Q: What is the target, and what is the starting design?

A: The target is an XRE family transcriptional regulator from Bacillota, possibly just one domain of it. The binder is a nanobody of 125 residues.

Target: MISYKPFQKLLIDRDIKKQELLKLTGISSATMAKLNTNEYVSLEVIDKICSVLNCQPGDLLEHIPEQNDR

Starting design: QVQLVESGGGSVQAGGSLRLSCAASGSTLSDYTIGWFRQAPGKEREGVAALNLGDGSTYYANSVKGRFTVSLDNAKNTVYLQMNSLKPEDTALYYCAAAAFNVRYLLGLTSSGYWGQGTQVTVSA

Modelled complex:
């Protein structure tokens, strides 16, 4: 699965308001909600965020290996 | 955290020049863009010029292109705004601000980031 914890940490570390990021990227609040709940988003969304924050996709997301056993 | 200290404001006659300074301190400064903003009495604040501390890229408002120049002293982490050919309409309180945005987006900054206290520039006819 994909985690956006790196993205959330980046916003905190840089003191970025989510509402200002939405305005600058043109991303909808529904798309932001998906980032908050680790749902999949398009690479276009990732590209828009990277353009505003001057970062790379790897700064925003990480792969979390799924566990099949309990 | 980023801290910003402005200096260099003052009064000049039209056609004159001034240089403003914005000294930045803090961690991870190379991720930050420094922007200059101004607000005249009774008007909304407007972005003037910006410089990214990491790659040195710059961006200017159309109203100041060719007259104002931003530059960086890397050793001091200080961004300068050189203002030439000043006009009475350039009279305003000038602020510097820092945010971790691409230089092209910084002049749209409204609420995020770190802000200085401002320095007055007055241009008399």

The structures and binding outcomes discussed here are all computational estimates, and none has been measured. Residues are numbered sequentially along each chain, without an antibody numbering scheme.

Q: How does the nanobody sit?

A: It meets the target through CDR3. The binder's A100 rests against target R14 and hydrogen-bonds to it through its backbone. F101 lies against the target's hydrophobic I16, L24 and L53. N102 makes a backbone-to-backbone hydrogen bond with target V52, which Y105 also touches. Further along the loop, T110, S111 and S112 hydrogen-bond to the target's helical E20, and S112 also reaches the backbone of target K17. This design is the first parent sequence, meaning the best so far, against which a variant is compared.

Q: What does A100S/L109V do?

A: It is predicted to improve binding greatly. Both replacements lie in CDR3. S100 still rests against target R14, but now hydrogen-bonds through its hydroxyl. V109 settles against target E20, which leucine only grazed. F101 also gains contact with target V52, and S112 with I16. The loop seems to seat more closely, though neither replacement can take the credit alone. This becomes the parent sequence.

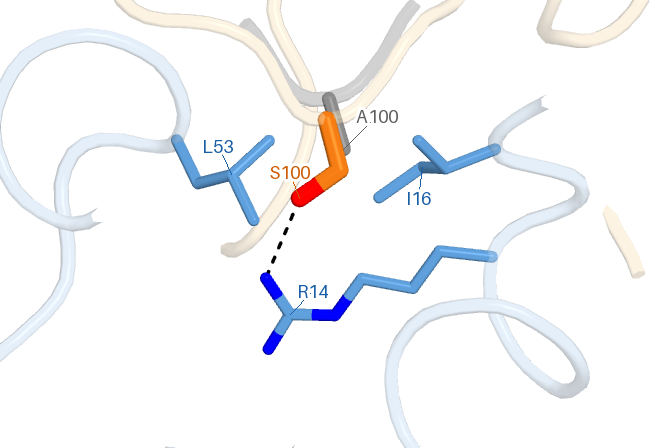
A100S near target R14, I16 and L53, with the old side chain gray, the new one orange and target residues blue. In every panel, a dashed line is a polar contact in that particular model; the text goes by what most predictions agree on, which may be fewer bonds.

Q: What about N102R?

A: The variant is far more likely to bind, by the model. Arginine keeps asparagine's backbone bond to target V52, lies against S51, and hydrogen-bonds to the backbones of C50, L53 and C55. Its long reach and several donor groups probably suit the carbonyl oxygens where this target helix ends. The binder's D31 and S100 also gain backbone bonds to target N54, and Y32 meets R14. R102 is carried forward.

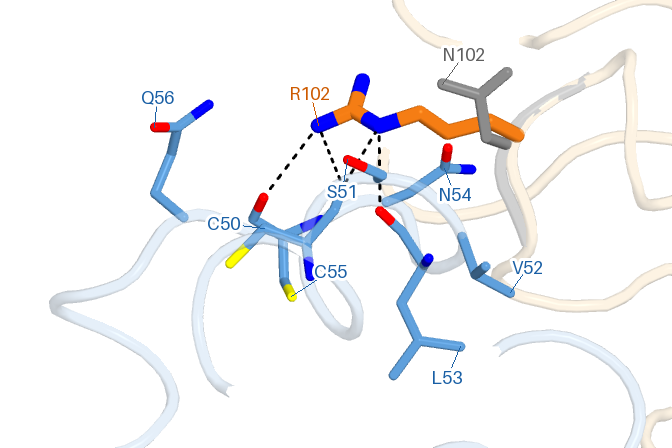
N102R beside the target stretch from C50 to Q56.

Q: And R102M/S111Y/Y114W?

A: It underperforms badly in silico, with no reliable placement on the target. Methionine cannot supply arginine's side-chain hydrogen bonds, tyrosine enlarges a small partner of target E20, and tryptophan lacks the hydroxyl of Y114, which bonds to the backbone of target D13. Any of these could contribute.

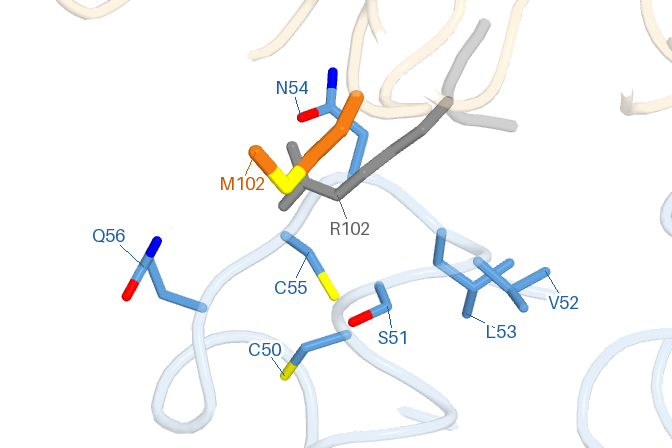
R102M with target residues C50 through Q56.

Q: How does Y105H/S111W/S112Y fare?

A: It is predicted to bind much worse, and the model cannot settle on a complex. In the parent, Y105 covers target V52 and both serines bond to E20. Large aromatic rings may crowd that polar turn, although the histidine's share is unknown.

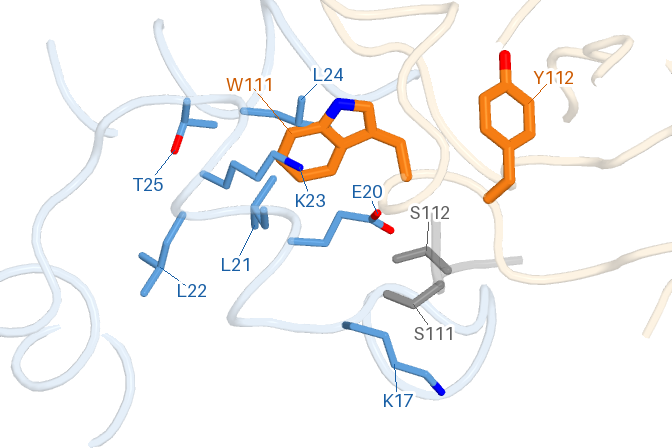
S111W/S112Y laid onto the parent's pose, near target K17, E20 and K23.

Q: What happens with D31Y/F101L/R102Q?

A: This variant is less likely to bind, by the model. In CDR1, Y31 keeps contact with target R14 and N54 but gives up aspartate's salt bridge to R14. L101 touches target L24 and V52 without reaching I16 or L53. Q102 bonds to the backbones of V52 and L53, but no longer C50 or C55. The shorter CDR3 side chains plausibly cover the site less fully, though the effects are not separated.

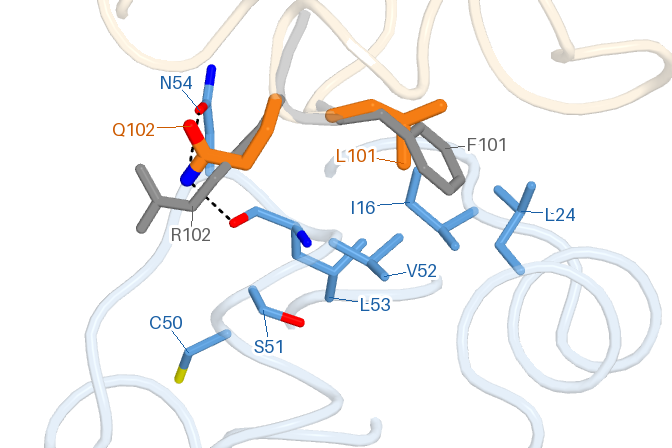
R102Q/F101L among target I16, L24, V52 and L53.

Q: What does T110K/S111R give?

A: It is predicted to impair binding severely, leaving no trustworthy pose. Positive charges might seem to suit target E20, but the original threonine and serine already hold it through backbone and hydroxyl groups. Long side chains may disturb that fit, and target K17 and K23 could repel them.

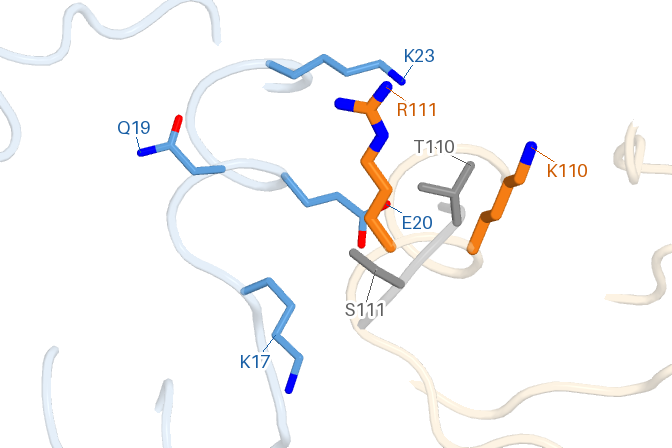
S111R/T110K overlaid on the parent's pose, with target K17, Q19, E20 and K23.

Q: And T33S/R102N?

A: It underperforms the parent in silico. Neither residue at CDR1 position 33 touches the target steadily. Asparagine at 102 retains only the backbone bond to target V52. The bonds from binder D31 and S100 to N54 disappear, as does the contact of Y32 with R14. This reverses the gains seen with arginine, so R102N is the likelier cause.

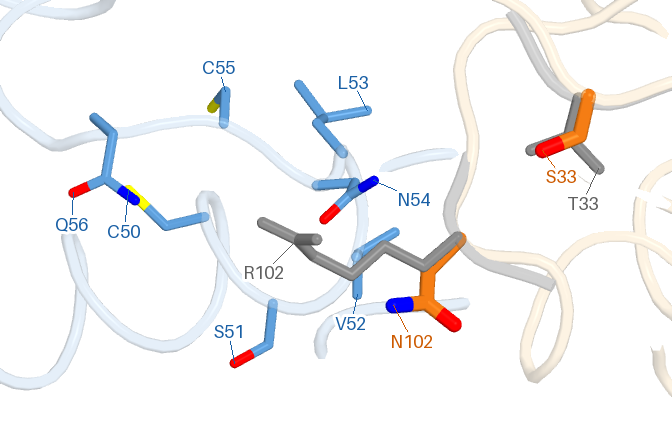
R102N/T33S, with target C50 through Q56 drawn.

Q: What about A99Y alone?

A: The variant is far less likely to bind, by the model, which finds no convincing arrangement. A99 has no steady target contact, so the contacts do not explain this. A large ring at the base of CDR3 might distort the loop.

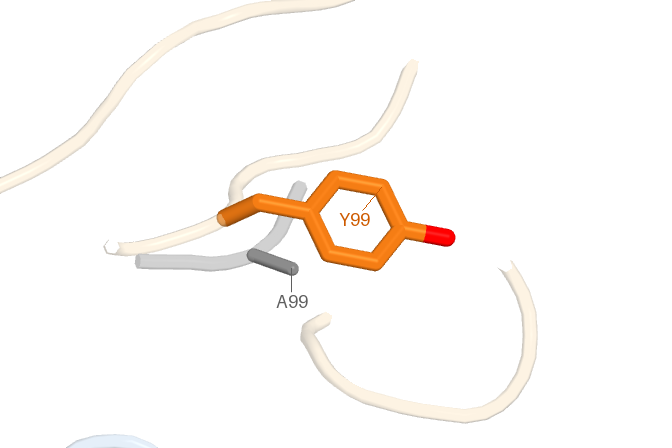
A99Y, with no target residue close enough to be drawn.

Q: How does R102K/S112L/Y114V do?

A: Predicted binding is much worse, with no dependable pose. Lysine keeps the charge at 102 but lacks arginine's broad array of donors. Leucine removes the hydroxyl beside target K17 and E20, and valine cannot bond to D13 as tyrosine does. With these combined, lysine's own effect is unknown.

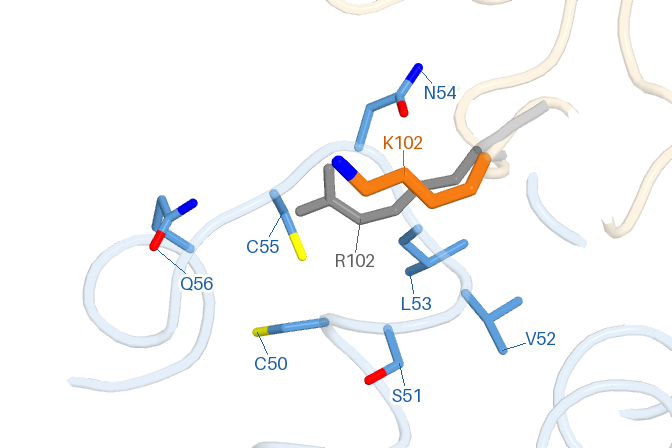
R102K superimposed on the parent's pose beside target C50 through Q56.

Q: What comes of Y105D/G108E/G113I?

A: It underperforms heavily in silico, and its position on the target is uncertain. Aspartate replaces the ring against hydrophobic target V52, while glutamate adds negative charge near E20. G113 bonds to target D15 through its backbone, and a branched isoleucine may hinder that close approach.

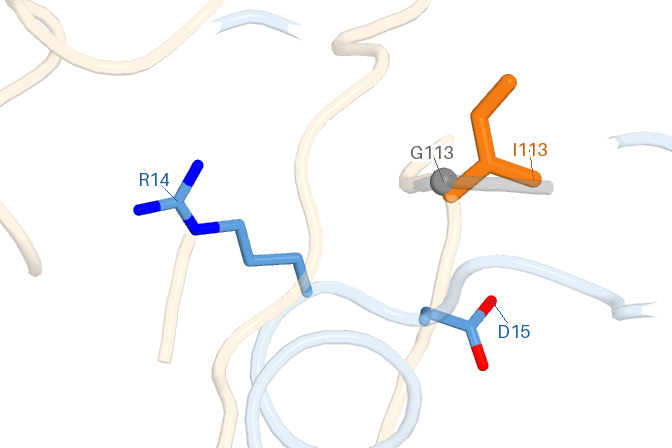
G113I placed on the parent's pose near target R14 and D15.

Q: And Y114H?

A: It is predicted to impair binding. At this end of CDR3, tyrosine lies against target D15 and bonds to the backbone of D13, whereas histidine keeps no steady contact, perhaps because it is shorter. The binder also loses one bond from G113 to D15 and the contact of Y32 with R14. A new backbone bond from S30 to target N54 apparently does not compensate.

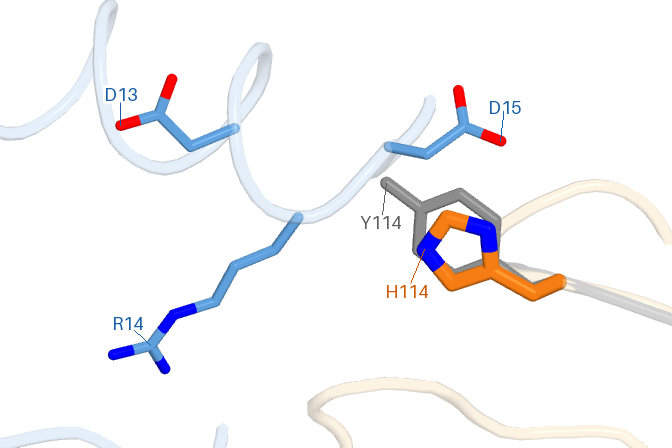
Y114H next to target D13, R14 and D15.

Q: What does R102W/S112K do?

A: This pair is far less likely to bind, by the model, and yields no credible complex. Rigid tryptophan is unlikely to reproduce arginine's bonds around target C50 to C55. Lysine puts a long, positive side chain beside target K17, where serine fits closely. Either could be responsible.

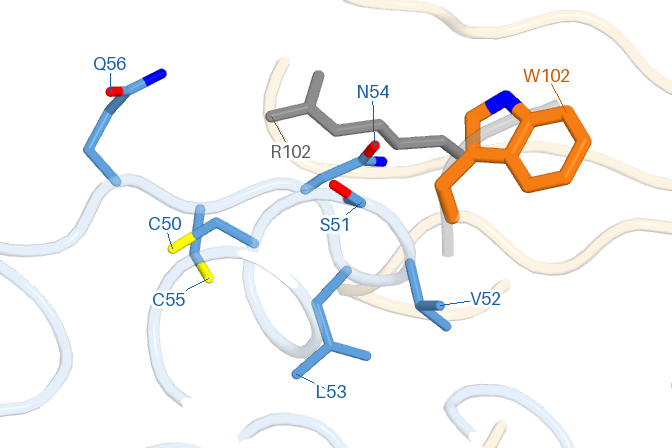
R102W laid onto the parent's pose, alongside target C50 through Q56.

Q: What about S100D/Y105F/G113A?

A: It is predicted to bind far worse, with no well-defined pose. Aspartate could in principle pair with target R14, but may not fit where serine does. Phenylalanine keeps a ring for target V52, and alanine adds a methyl near D15. These modest changes cannot be judged individually here.

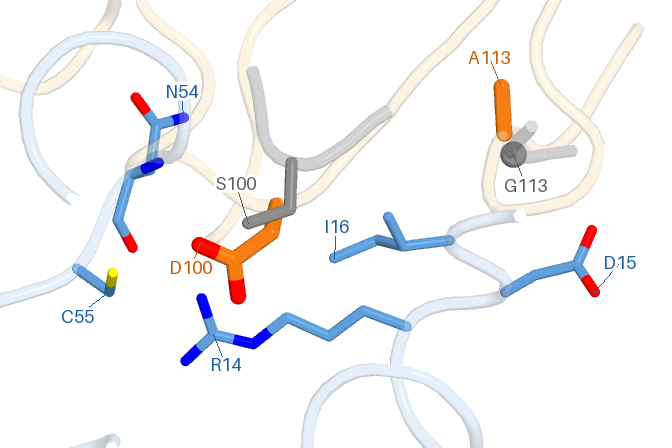
S100D/G113A on the parent's pose, with target R14, D15, I16 and N54.

Q: How does Y32T/S100T/S112E fare?

A: It underperforms sharply in silico and cannot be placed with confidence. The replacements remove a CDR1 ring from target R14 and add a branch at 100, next to that same arginine. Glutamate at 112 would face the target's own E20, so repulsion is a plausible contributor.

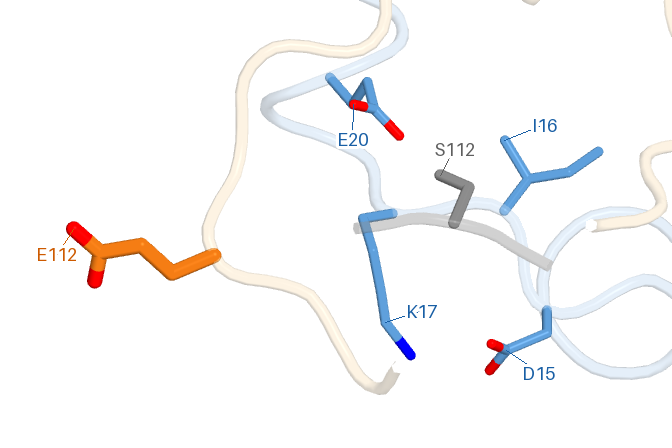
S112E overlaid on the parent's pose near target D15, I16, K17 and E20.

Q: And S100G/F101I/S111F?

A: It is predicted to impair binding greatly, and no reliable complex emerges. Hydroxyls that bond to target R14 and E20 are removed. Isoleucine also replaces the broad ring spanning target I16, L24, V52 and L53, which it may cover less well.

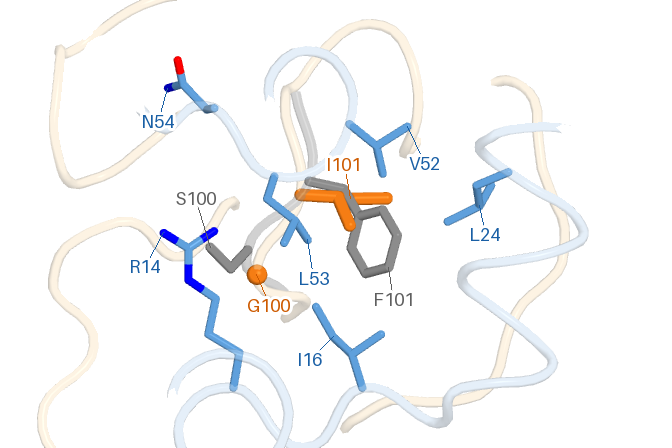
F101I/S100G near target R14, I16, L24, V52 and L53.

Q: What happens with S100F/R102V/V109N?

A: The model makes it much less likely to bind and leaves its pose unresolved. Phenylalanine may be too bulky beside target R14, valine has no side-chain donors for the backbone around C50 to C55, and asparagine makes the contact with E20 polar. Their shares cannot be separated.

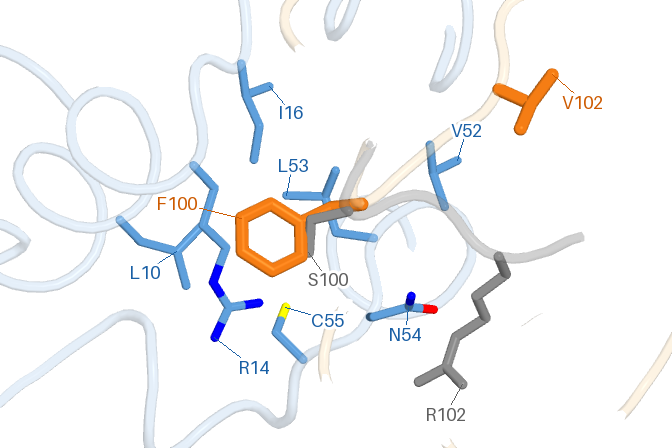
R102V/S100F superimposed on the parent's pose, with target R14, I16, V52 and L53.

Q: What does D31F/T33S/Y114K give?

A: It outperforms the parent in silico. F31 loses the salt bridge to target R14 but still lies against it and keeps the backbone bond to N54. S33 makes no steady contact. K114 trades tyrosine's contacts for a salt bridge with target D15. The binder's S30 gains a backbone bond to N54, while G113 loses one of its bonds to D15. The new charge pair may help, as may a ring against arginine, but neither is isolated. This becomes the parent sequence.

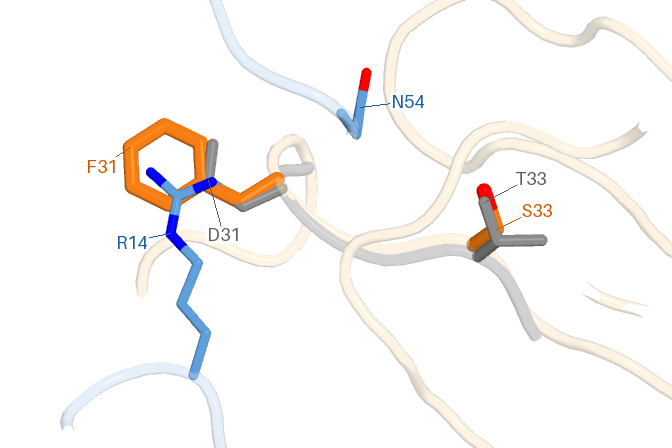
D31F/T33S, with target R14 and N54 drawn.

Q: What about S112A?

A: It is predicted to bind far worse, with no confident placement left. Serine touches target I16 and hydrogen-bonds to E20 and the backbone of K17. Alanine removes only the hydroxyl and adds no bulk, which suggests that the side-chain hydrogen bonds themselves anchor this turn.

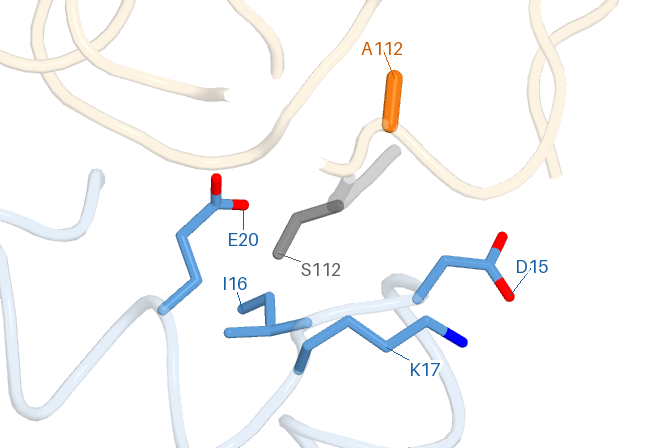
S112A laid onto the parent's pose beside target D15, I16, K17 and E20.

Q: And N52S/R102L/G108S?

A: It underperforms by a wide margin in silico. In CDR2, N52 only brushes target N54, and serine makes no steady contact. S108, like glycine, skims target E20 and L24. L102 lies against target S51, L53 and N54 and keeps the backbone bond to V52, but loses arginine's bonds to C50, L53 and C55. That loss is the likeliest explanation, though it is not tested alone.

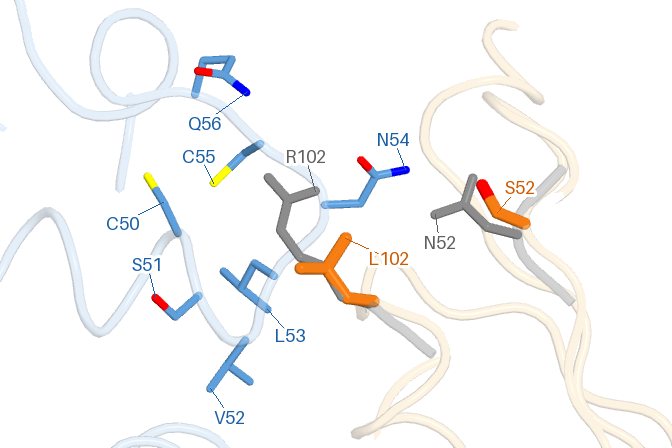
R102L/N52S, with the target stretch from C50 to Q56.

Q: Which design is best overall?

A: The one carrying D31F/T33S/A100S/N102R/L109V/Y114K. It is predicted to bind far better than the starting design, with a confidently modelled interface.

Final design: QVQLVESGGGSVQAGGSLRLSCAASGSTLSFYSIGWFRQAPGKEREGVAALNLGDGSTYYANSVKGRFTVSLDNAKNTVYLQMNSLKPEDTALYYCAAASFRVRYLLGVTSSGKWGQGTQVTVSA

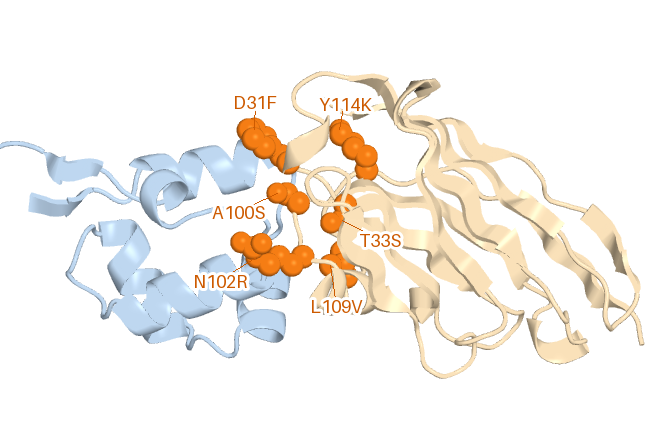
The final complex, with the target pale blue, the binder pale orange and side chains that differ from the start as orange spheres.

Q: What does this target want from a binder?

A: The predictions favor arginine at binder position 102, donating hydrogen bonds to the target backbone at C50, L53 and C55, and serine at 112, bonding to K17 and E20. Single replacements support both. On evidence from combined replacements, they also favor small hydroxyl side chains at 110 and 111 around target E20, serine at 100 beside R14, and phenylalanine at 101 over I16, L24, V52 and L53. The best design further has Y105 against target V52, V109 against E20, F31 against R14, and G113 and K114 at D15.

The predictions disfavor tyrosine at 99, histidine at 114 and loss of the hydroxyl at 112. Variants that put bulky or charged side chains at 110 to 112, or replace the arginine at 102, all fare worse in the model.